User: My target is a cupin domain-containing protein from Flavobacteriales, annotated as (S)-ureidoglycine aminohydrolase. The sequence may cover just one domain, and the binder is an antibody Fv.

Target: MEVIKLSYPENDCYLKYIIQKQEKGIAVDCGSVVLKKGQKLDFKTLDSHEISYLISGKLKVFTKDGNEKIMNAGDLIYLNKDEIRKTETLEKSEILFFLFKED

Starting Fv: VH: QVELVQSGAEVKKPGESLKISCKGSGYTFTDFEIGWVRQAPGKGLEWMGEIYTRRSYTEYSPSFQGQVTISADKSISTAYLQWSSLKASDTAMYYCARTMLYGTYFDYWGQGTLVTVSS VL: DIALTQPASVSGSPGQSITISCTGTSSDGGEWNTFSWYQQHPGKAPKLMIYEDDKRPSGVSNRFSGSKSGNTASLTISGLQAEDEADYYCSSSAAGTPIIVFGGGTKLTVL

A model of the two together, with the target as the first chain:
């Protein structure tokens, strides 16, 4: 059992990994993201499922189908490993993320 | 200070193997991806592929799939680019460069490794 | 087919503004991700000048600006100086692909 204080990336890095676990054929990465107002995240895939929790701020999220959603503080998003989204940051945002992969 | 330091220049003959390195310092190596970029003499930049160093996921440009191997040793914060059999057309400058998860741009670049393959 | 197209060369006089274009094409007609721009002086590694279409890294002069309209990105250099003479590359990826693409490069000459 580990209790770890959430910390955020510094300087020009927007992402920091905090927890890395691999147990019984499942890999889990957990970390934090800080996005500045106007910062964008592109349509790109990873070979992992994702859960992201918006701790603070406001995001506009786009699907490849052209749908738009607003994420506010307290909202979660789930992405299957083949799903992608584009993100535009409406307010400085702090995000806790989890990546899950069967290895 | 974020720094990517590459191994020194290489002079090789066709058919020889080669492994060049890129050591990252001044940051948490496994928080970033390392990409490899080729520049043939007098030519432009070509993305070869990249590695997600935390889990060793590798993506290759279709032009380089099966031609090179990209790998990393996270215990020494080092990424590698490797050929099993060099060709004269592999003569080029090779850069490593850093990006982030979902990143599509490279914020820091190594100094380059010149590889010369001639008989 | 996936490609980023840049003019082979551009030129300008000291103090002028110039713009370098970069147009993404793909066989499926899809959207391109954000564009980045790199400056490369002879014998040197590339240096990131613009990321996320229009953002400057710390330490890059505000004479450099970027924009995007559709699948065409533009790098604008105002107040052109002799040290701006270099090769300039755009880079992006087609949306939803892991493949990163560089443009063919543009040689900027300061006259």
């Amino acid at each position: 059992m580990e209790v770890i204080k959430l910390s955020y990336p510094e300087n020009d890095c927007y992402l920091k990994y905090i927890i890395q676990k691999q147990e019984k054929g499942i890999a889990v990465d957990c970390g934090s993201v800080v996005l500045k107002k106007g910062q964008k995240l592109d349509f790109k895939t990873l070979d992992s499922h994702e859960i992201s929790y918006l701790i603070s701020g406001k995001l506009k999220v786009f699907t490849k189908d052209g749908n738009e959603k607003i994420m506010n503080a307290g909202d979660l998003i789930y992405l299957n490993k083949d799903e992608i989204r584009k993100t535009e940051t409406l307010e400085k945002s702090e995000i806790l993320f989890f990546l899950f992969k069967e290895d | 200070q974020v720094e990517l330091v590459q191994s020194g220049a290489e002079v090789k003959k066709p058919g020889e193997s080669l492994k060049i390195s890129c050591k990252g310092s001044g940051y948490t190596f496994t928080d970033f991806e390392i990409g490899w970029v080729r520049q043939a003499p007098g030519k432009g930049l070509e993305w070869m592929g990249e590695i997600y160093t935390r889990r060793s996921y590798t993506e290759y440009s279709p032009s380089f799939q099966g031609q090179v191997t990209i790998s990393a040793d996270k215990s020494i914060s080092t990424a590698y680019l490797q050929w099993s059999s060099l060709k004269a057309s592999d003569t080029a400058m090779y850069y490593c460069a850093r990006t982030m998860l979902y990143g599509t741009y490279f914020d820091y670049w190594g100094q380059g490794t010149l590889v010369t393959v001639s008989s | 087919d996936i490609a980023l197209t840049q003019p082979a060369s551009v030129s300008g006089s000291p103090g002028q503004s110039i713009t370098i274009s970069c147009t993404g094409t793909s066989s499926d007609g899809g959207e391109w991700n954000t564009f980045s721009w790199y400056q490369q002086h002879p014998g040197k590694a590339p240096k990131l000048m613009i990321y996320e279409d229009d953002k400057r890294p710390s330490g890059v002069s505000n004479r450099f600006s970027g924009s995007k309209s559709g699948n065409t990105a533009s790098l604008t250099i105002s107040g052109l100086q002799a040290e701006d003479e270099a090769d300039y590359y755009c880079s992006s990826s087609a949306a939803g692909t892991p493949i990163i693409v560089f443009g063919g490069g543009t040689k900027l000459t300061v006259l």

Where is the site?

Advisor: It spans strands and loops, chiefly target Cys13 to Asp29 and Lys40 to Glu50. The structures and binding outcomes here are all computer predictions, not measurements. Numbering runs sequentially along each chain, with binder residues marked heavy or light.

User: Light Pro98, in CDR-L3, has no steady target contact. If we introduce P98D, should we expect the binder to improve?

Advisor: Yes, improvement is expected, and this variant becomes the incumbent, the design that subsequent replacements build on. The aspartate rests against target Lys44 and Thr45, hydrogen-bonding to the latter's side chain and backbone. It probably helps by engaging polar groups that proline leaves unused.

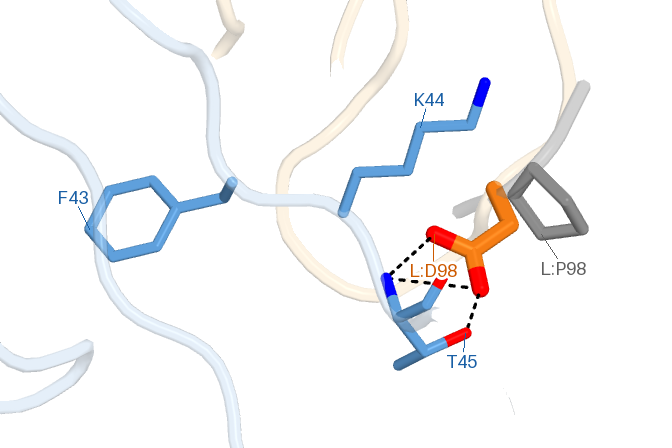
Light P98D beside target Phe43, Lys44 and Thr45, with the old side chain gray, the new one orange and target residues blue. The close-ups each come from a single predicted structure, whose polar contacts are dashed; the text goes by what most predictions agree on, which may be fewer bonds.

User: Light Asn33, in CDR-L1, touches target Asp42 and Phe43 and hydrogen-bonds to the Phe43 backbone. Is N33M an improvement or a regression?

Advisor: A predicted regression. Methionine keeps only the Asp42 contact, and light Ala95 also loses target Phe43. The likely cost is the hydrogen bond that the amide supplies.

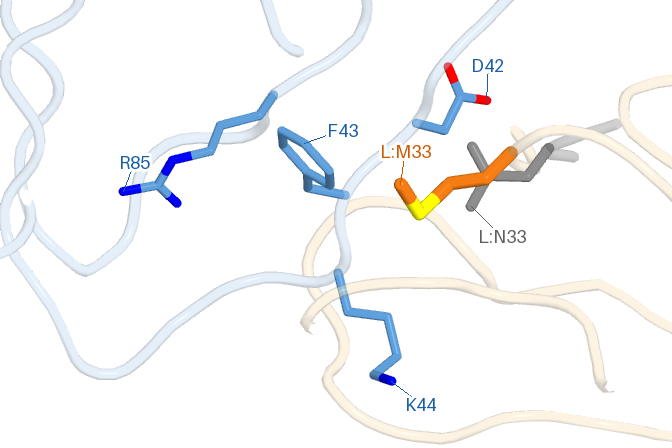
Light N33M with target Asp42, Phe43, Lys44 and Arg85.

User: Light Thr34 lies against target Lys40 and Asp42, bonding to Asp42 through both hydroxyl and backbone. Could T34R boost predicted binding?

Advisor: No, it likely reduces it. Arginine forms a salt bridge with Asp42 and bonds to the Lys40 backbone, but light Glu52 and Asp53 lose their hold on that lysine. The long cation seems to disrupt an existing network.

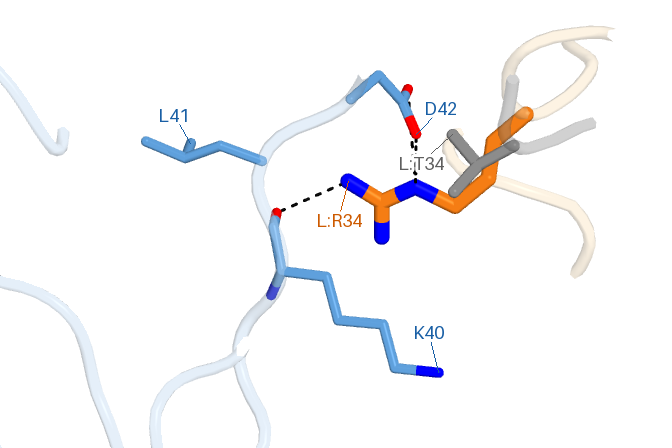
Light T34R with target Lys40, Leu41 and Asp42.

User: Light Asp98 now touches target Lys44 and bonds to Thr45. Should we expect D98T to improve the binder?

Advisor: No, expect a decline, so aspartate stays. Threonine only grazes Thr45 and makes no hydrogen bond to it, suggesting that the carboxylate's reach or charge matters more than polarity alone.

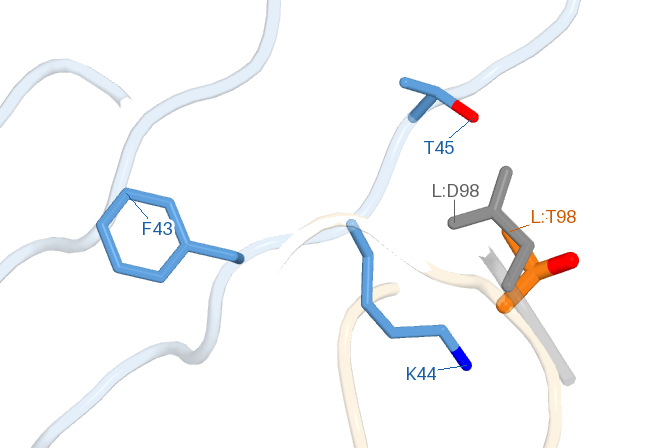
Light D98T with target Phe43, Lys44 and Thr45.

User: Heavy Thr104, in CDR-H3, touches and hydrogen-bonds to target Asp42. Is T104V a step up or down from the incumbent?

Advisor: A step down, by prediction. Valine still touches Asp42 but cannot form the bond. Since the two side chains are nearly the same shape, the missing hydroxyl is the probable cause.

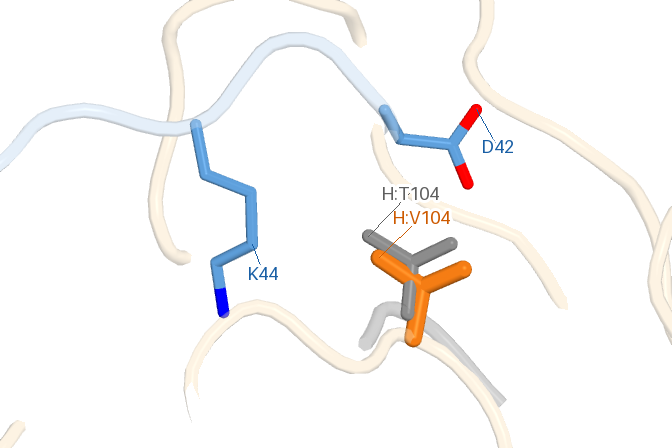
Heavy T104V with target Asp42 and Lys44.

User: Heavy Arg54, in CDR-H2, lies along target Tyr17 and Gln20. Could R54Q raise the modelled affinity?

Advisor: No, it likely stays level, and the incumbent stands. Glutamine keeps Gln20 and gives up Tyr17, so that contact apparently contributes little.

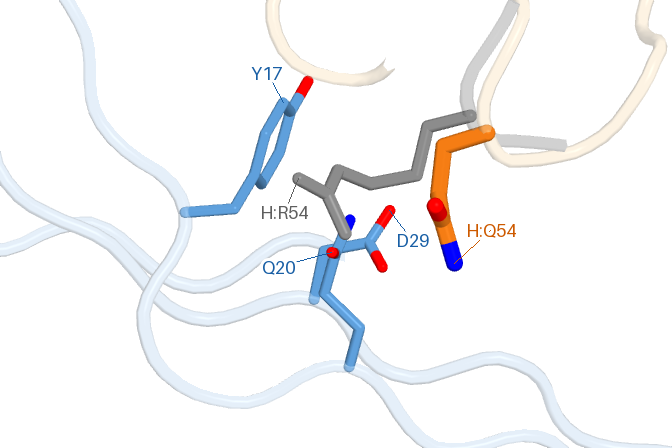
Heavy R54Q with target Tyr17, Gln20 and Asp29.

User: Heavy Tyr102 meets target Leu46 and hydrogen-bonds to target Glu50 and Arg85. If we introduce Y102I, should we expect a gain?

Advisor: No, expect no meaningful change, so tyrosine remains. Isoleucine loses those bonds but nestles against target Leu41 and Leu46, while its backbone bonds to target Tyr14. Hydrophobic contact may offset the polar losses.

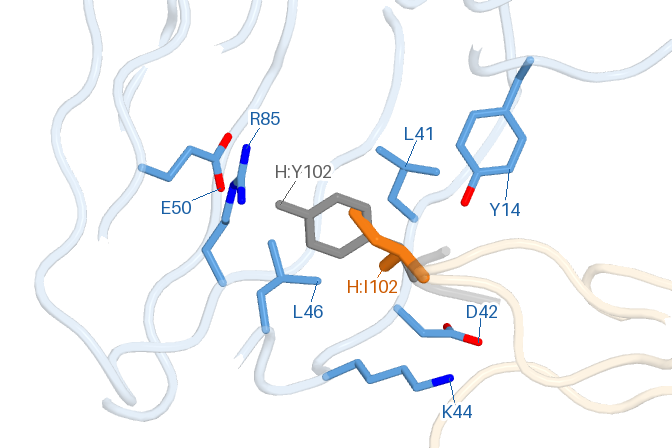
Heavy Y102I amid target Tyr14, Leu41, Leu46, Glu50 and Arg85.

User: Heavy Gly103 bonds through its backbone to target Lys44. Is G103S an improvement or a regression?

Advisor: A predicted improvement, and it joins light P98D in the incumbent. Serine keeps that bond and adds one to target Tyr14, while heavy Tyr102 gains a backbone-to-backbone bond with target Asp42. The small hydroxyl plausibly adds an anchor and helps settle the loop.

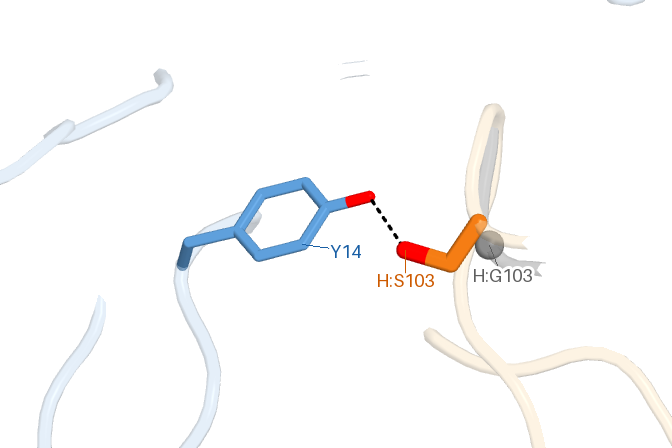
Heavy G103S with target Tyr14.

User: Light Ala95 sits against target Phe43. Could A95W strengthen predicted binding?

Advisor: No, it likely weakens it. Tryptophan keeps Phe43 and reaches target Lys64, but some heavy-chain contacts disappear, and light Lys68 ends up near the similarly charged target Lys86. The bulky ring may nudge the whole Fv out of position.

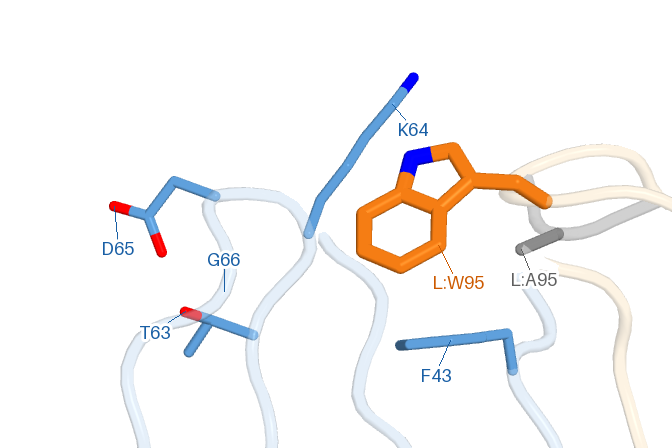
Light A95W with target Phe43 and Thr63 through Gly66.

User: In the present incumbent, heavy Arg54 touches target Tyr17, Gln20 and Asp29, and hydrogen-bonds to Gln20. Should we expect R54Q to help in this setting?

Advisor: No, expect about the same result, and arginine is retained. Glutamine merely rests against Gln20. Even arginine's hydrogen bonds appear dispensable here, although a new backbone bond from heavy Ser103 to target Tyr14 could compensate.

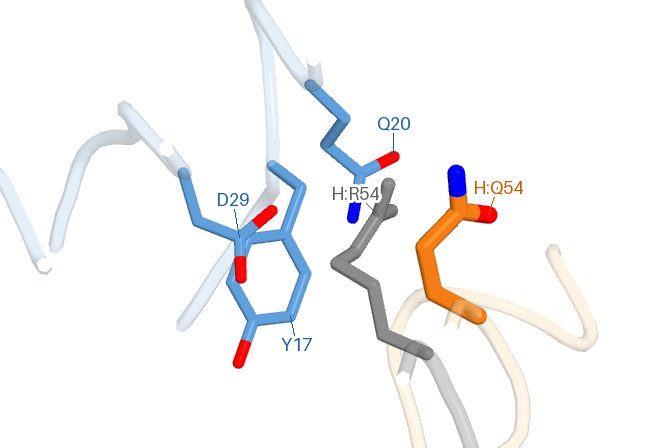
Heavy R54Q beside target Tyr17, Gln20 and Asp29.

User: Light Asn33 still contacts target Asp42 and Phe43, bonding to the latter's backbone. Does N33W improve on the incumbent or fall behind?

Advisor: It is predicted to fall behind. Tryptophan leaves both residues and just brushes target Lys86. It is probably too large to sit where asparagine does.

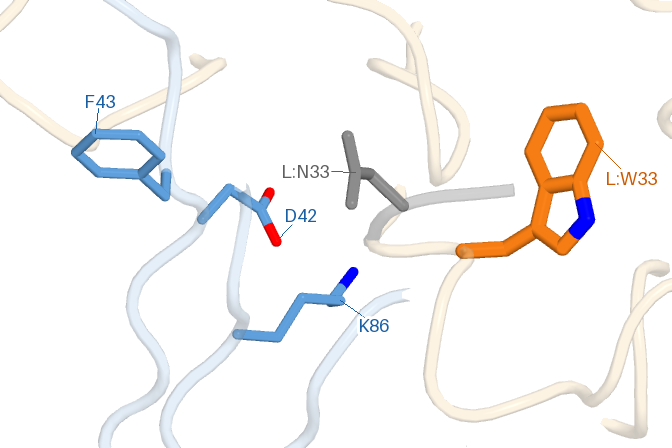
Light N33W with target Asp42, Phe43 and Lys86.

User: Light Thr34 touches target Lys40 and hydrogen-bonds to Asp42. Could T34K boost the computed affinity?

Advisor: No, it likely reduces it sharply. Lysine keeps both neighbours, bonds to the Lys40 backbone and forms a salt bridge with Asp42. However, the hydroxyl bond is gone, and heavy Tyr102 loses target Leu41 and its backbone bond to target Asp42. As with arginine, the charge pairing seems unable to repay the disturbance a long side chain causes.

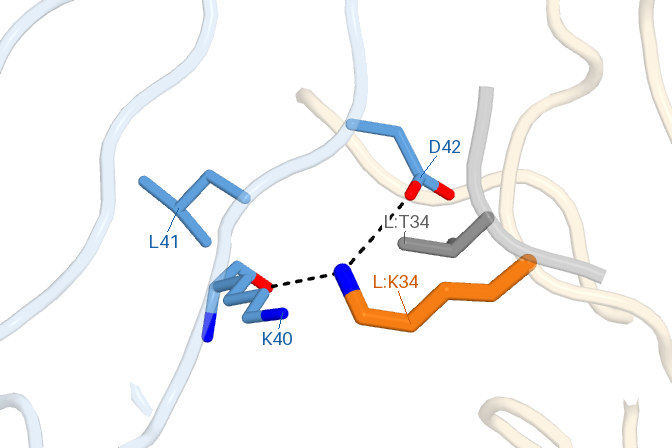
Light T34K with target Lys40, Leu41 and Asp42.

User: With heavy Ser103 in place, should we expect a gain from light N33M, where asparagine holds target Asp42 and Phe43?

Advisor: No, expect a decline in this trial too. Methionine makes only glancing contact with target Lys86. Losing the amide's fit against the target loop again seems responsible.

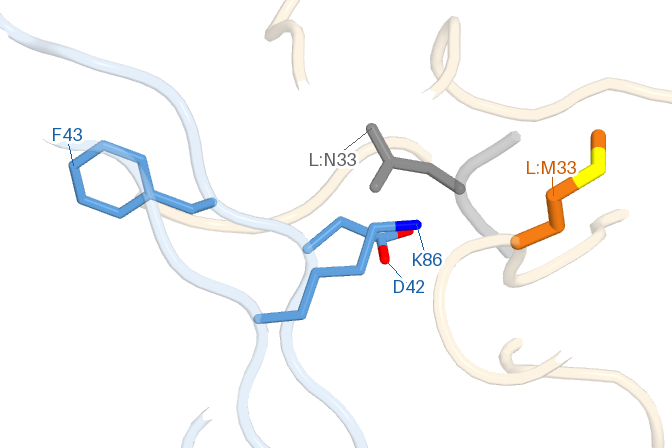
Light N33M with target Asp42, Phe43 and Lys86.

User: Histidine can donate a hydrogen bond, as light Asn33 does to the target Phe43 backbone. Is N33H an improvement or a regression?

Advisor: A large predicted regression. Yet histidine preserves that bond and touches both target Asp42 and Phe43. Heavy Asp31 and Tyr57 lose contacts, but they also do so in milder declines, so the contacts do not explain the size of this drop.

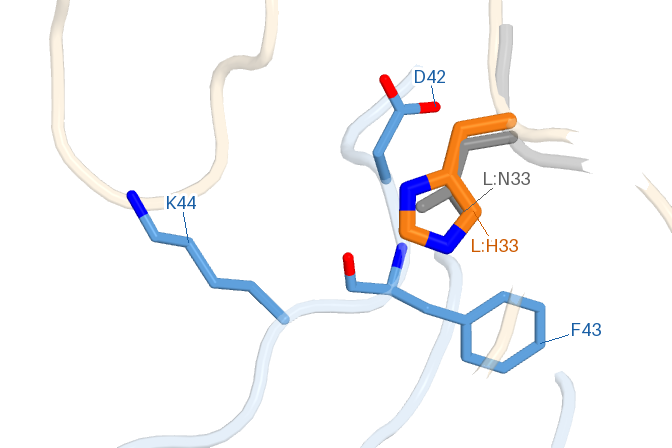
Light N33H with target Asp42, Phe43 and Lys44.

User: Heavy Met100 leans on target Cys13 and Tyr14. Could M100N tighten modelled binding?

Advisor: No, it likely stays level, leaving the incumbent unchanged. Asparagine keeps Tyr14 but not Cys13, which suggests that methionine gains little from touching the cysteine.

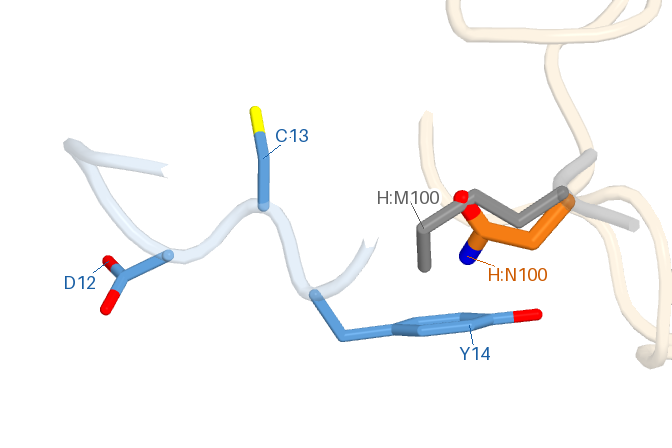
Heavy M100N with target Asp12, Cys13 and Tyr14.

User: Light Glu52, in CDR-L2, lies against target Gln39 and Lys40 and bonds to the Lys40 backbone. If we introduce E52D, should we expect improvement?

Advisor: No, expect a decline. Aspartate retains the bond but loses the close fit against both residues. With charge unchanged, glutamate's extra length is probably what counts.

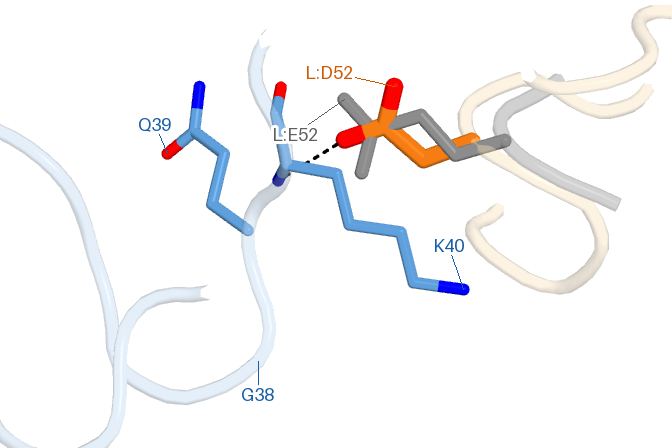
Light E52D with target Gly38, Gln39 and Lys40.

User: Heavy Met100 remains against target Cys13 and Tyr14. Is M100Y a step up or down?

Advisor: A predicted step up, and the incumbent takes it on. Tyrosine keeps both contacts and extends to target Leu15, which heavy Tyr102 now touches too. Some neighbouring contacts rearrange, but the ring's broader coverage of this hydrophobic patch is a plausible reason.

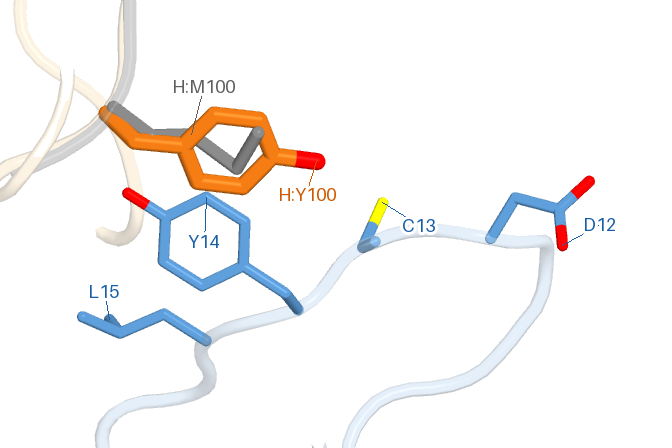
Heavy M100Y with target Asp12, Cys13, Tyr14 and Leu15.

User: Light Lys55 hydrogen-bonds to the backbone of target Gly38. Could K55H increase predicted affinity?

Advisor: No, it likely stays level, so lysine is kept. Histidine makes the same bond, suggesting that either donor serves.

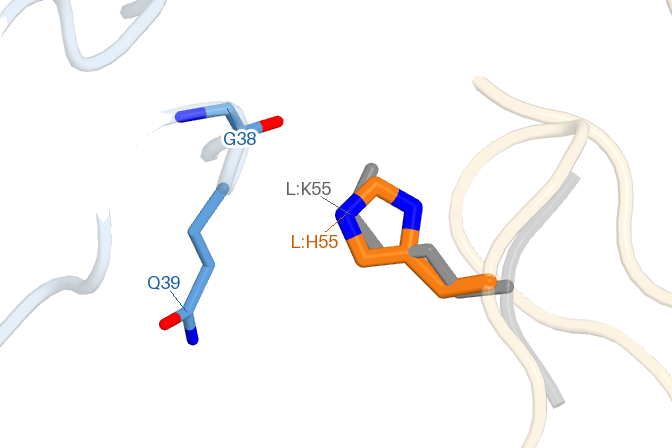
Light K55H with target Gly38 and Gln39.

User: Which design comes out best overall?

Advisor: The one combining light P98D, heavy G103S and heavy M100Y. It is predicted to bind far better than the start, with a confidently modelled interface.

Its sequence: VH: QVELVQSGAEVKKPGESLKISCKGSGYTFTDFEIGWVRQAPGKGLEWMGEIYTRRSYTEYSPSFQGQVTISADKSISTAYLQWSSLKASDTAMYYCARTYLYSTYFDYWGQGTLVTVSS VL: DIALTQPASVSGSPGQSITISCTGTSSDGGEWNTFSWYQQHPGKAPKLMIYEDDKRPSGVSNRFSGSKSGNTASLTISGLQAEDEADYYCSSSAAGTDIIVFGGGTKLTVL

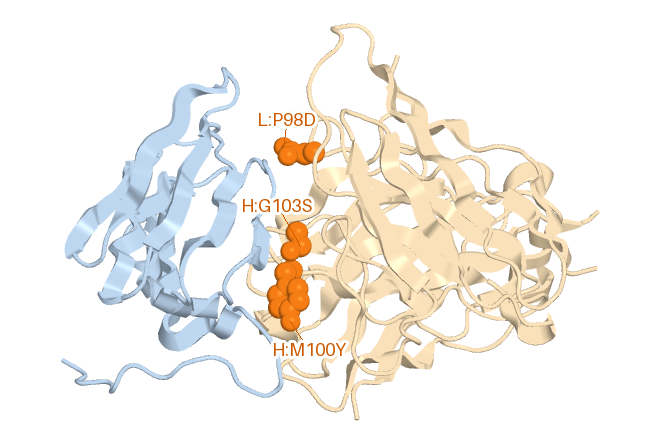
The whole final complex, with the target pale blue, the binder pale orange and side chains that differ from the start as orange spheres.

User: What does this target want from a binder?

Advisor: The predictions favor precisely sized polar side chains along target Lys40 to Thr45. That means threonine hydroxyls at light 34 and heavy 104 for target Asp42, asparagine at light 33 for the target Phe43 backbone, aspartate at light 98 for target Thr45, and glutamate's reach at light 52 for target Lys40. Around target Cys13 to Leu15, they favor tyrosine's ring at heavy 100 and a small hydroxyl at heavy 103.

The modelled interface also pairs heavy Glu33 and Glu50 with target Lys44, light Asp53 with target Lys40, and heavy Arg55 with target Asp29, though no trial replaces those residues. Heavy 54, heavy 102 and light 55 tolerate the alternatives tried.

The predictions argue against larger residues at light 33, long cations at light 34, tryptophan at light 95, shortening light 52, and removing the heavy 104 hydroxyl or the light 98 carboxylate. Here, a new salt bridge or a bigger side chain tends not to pay when neighbouring residues lose their fit.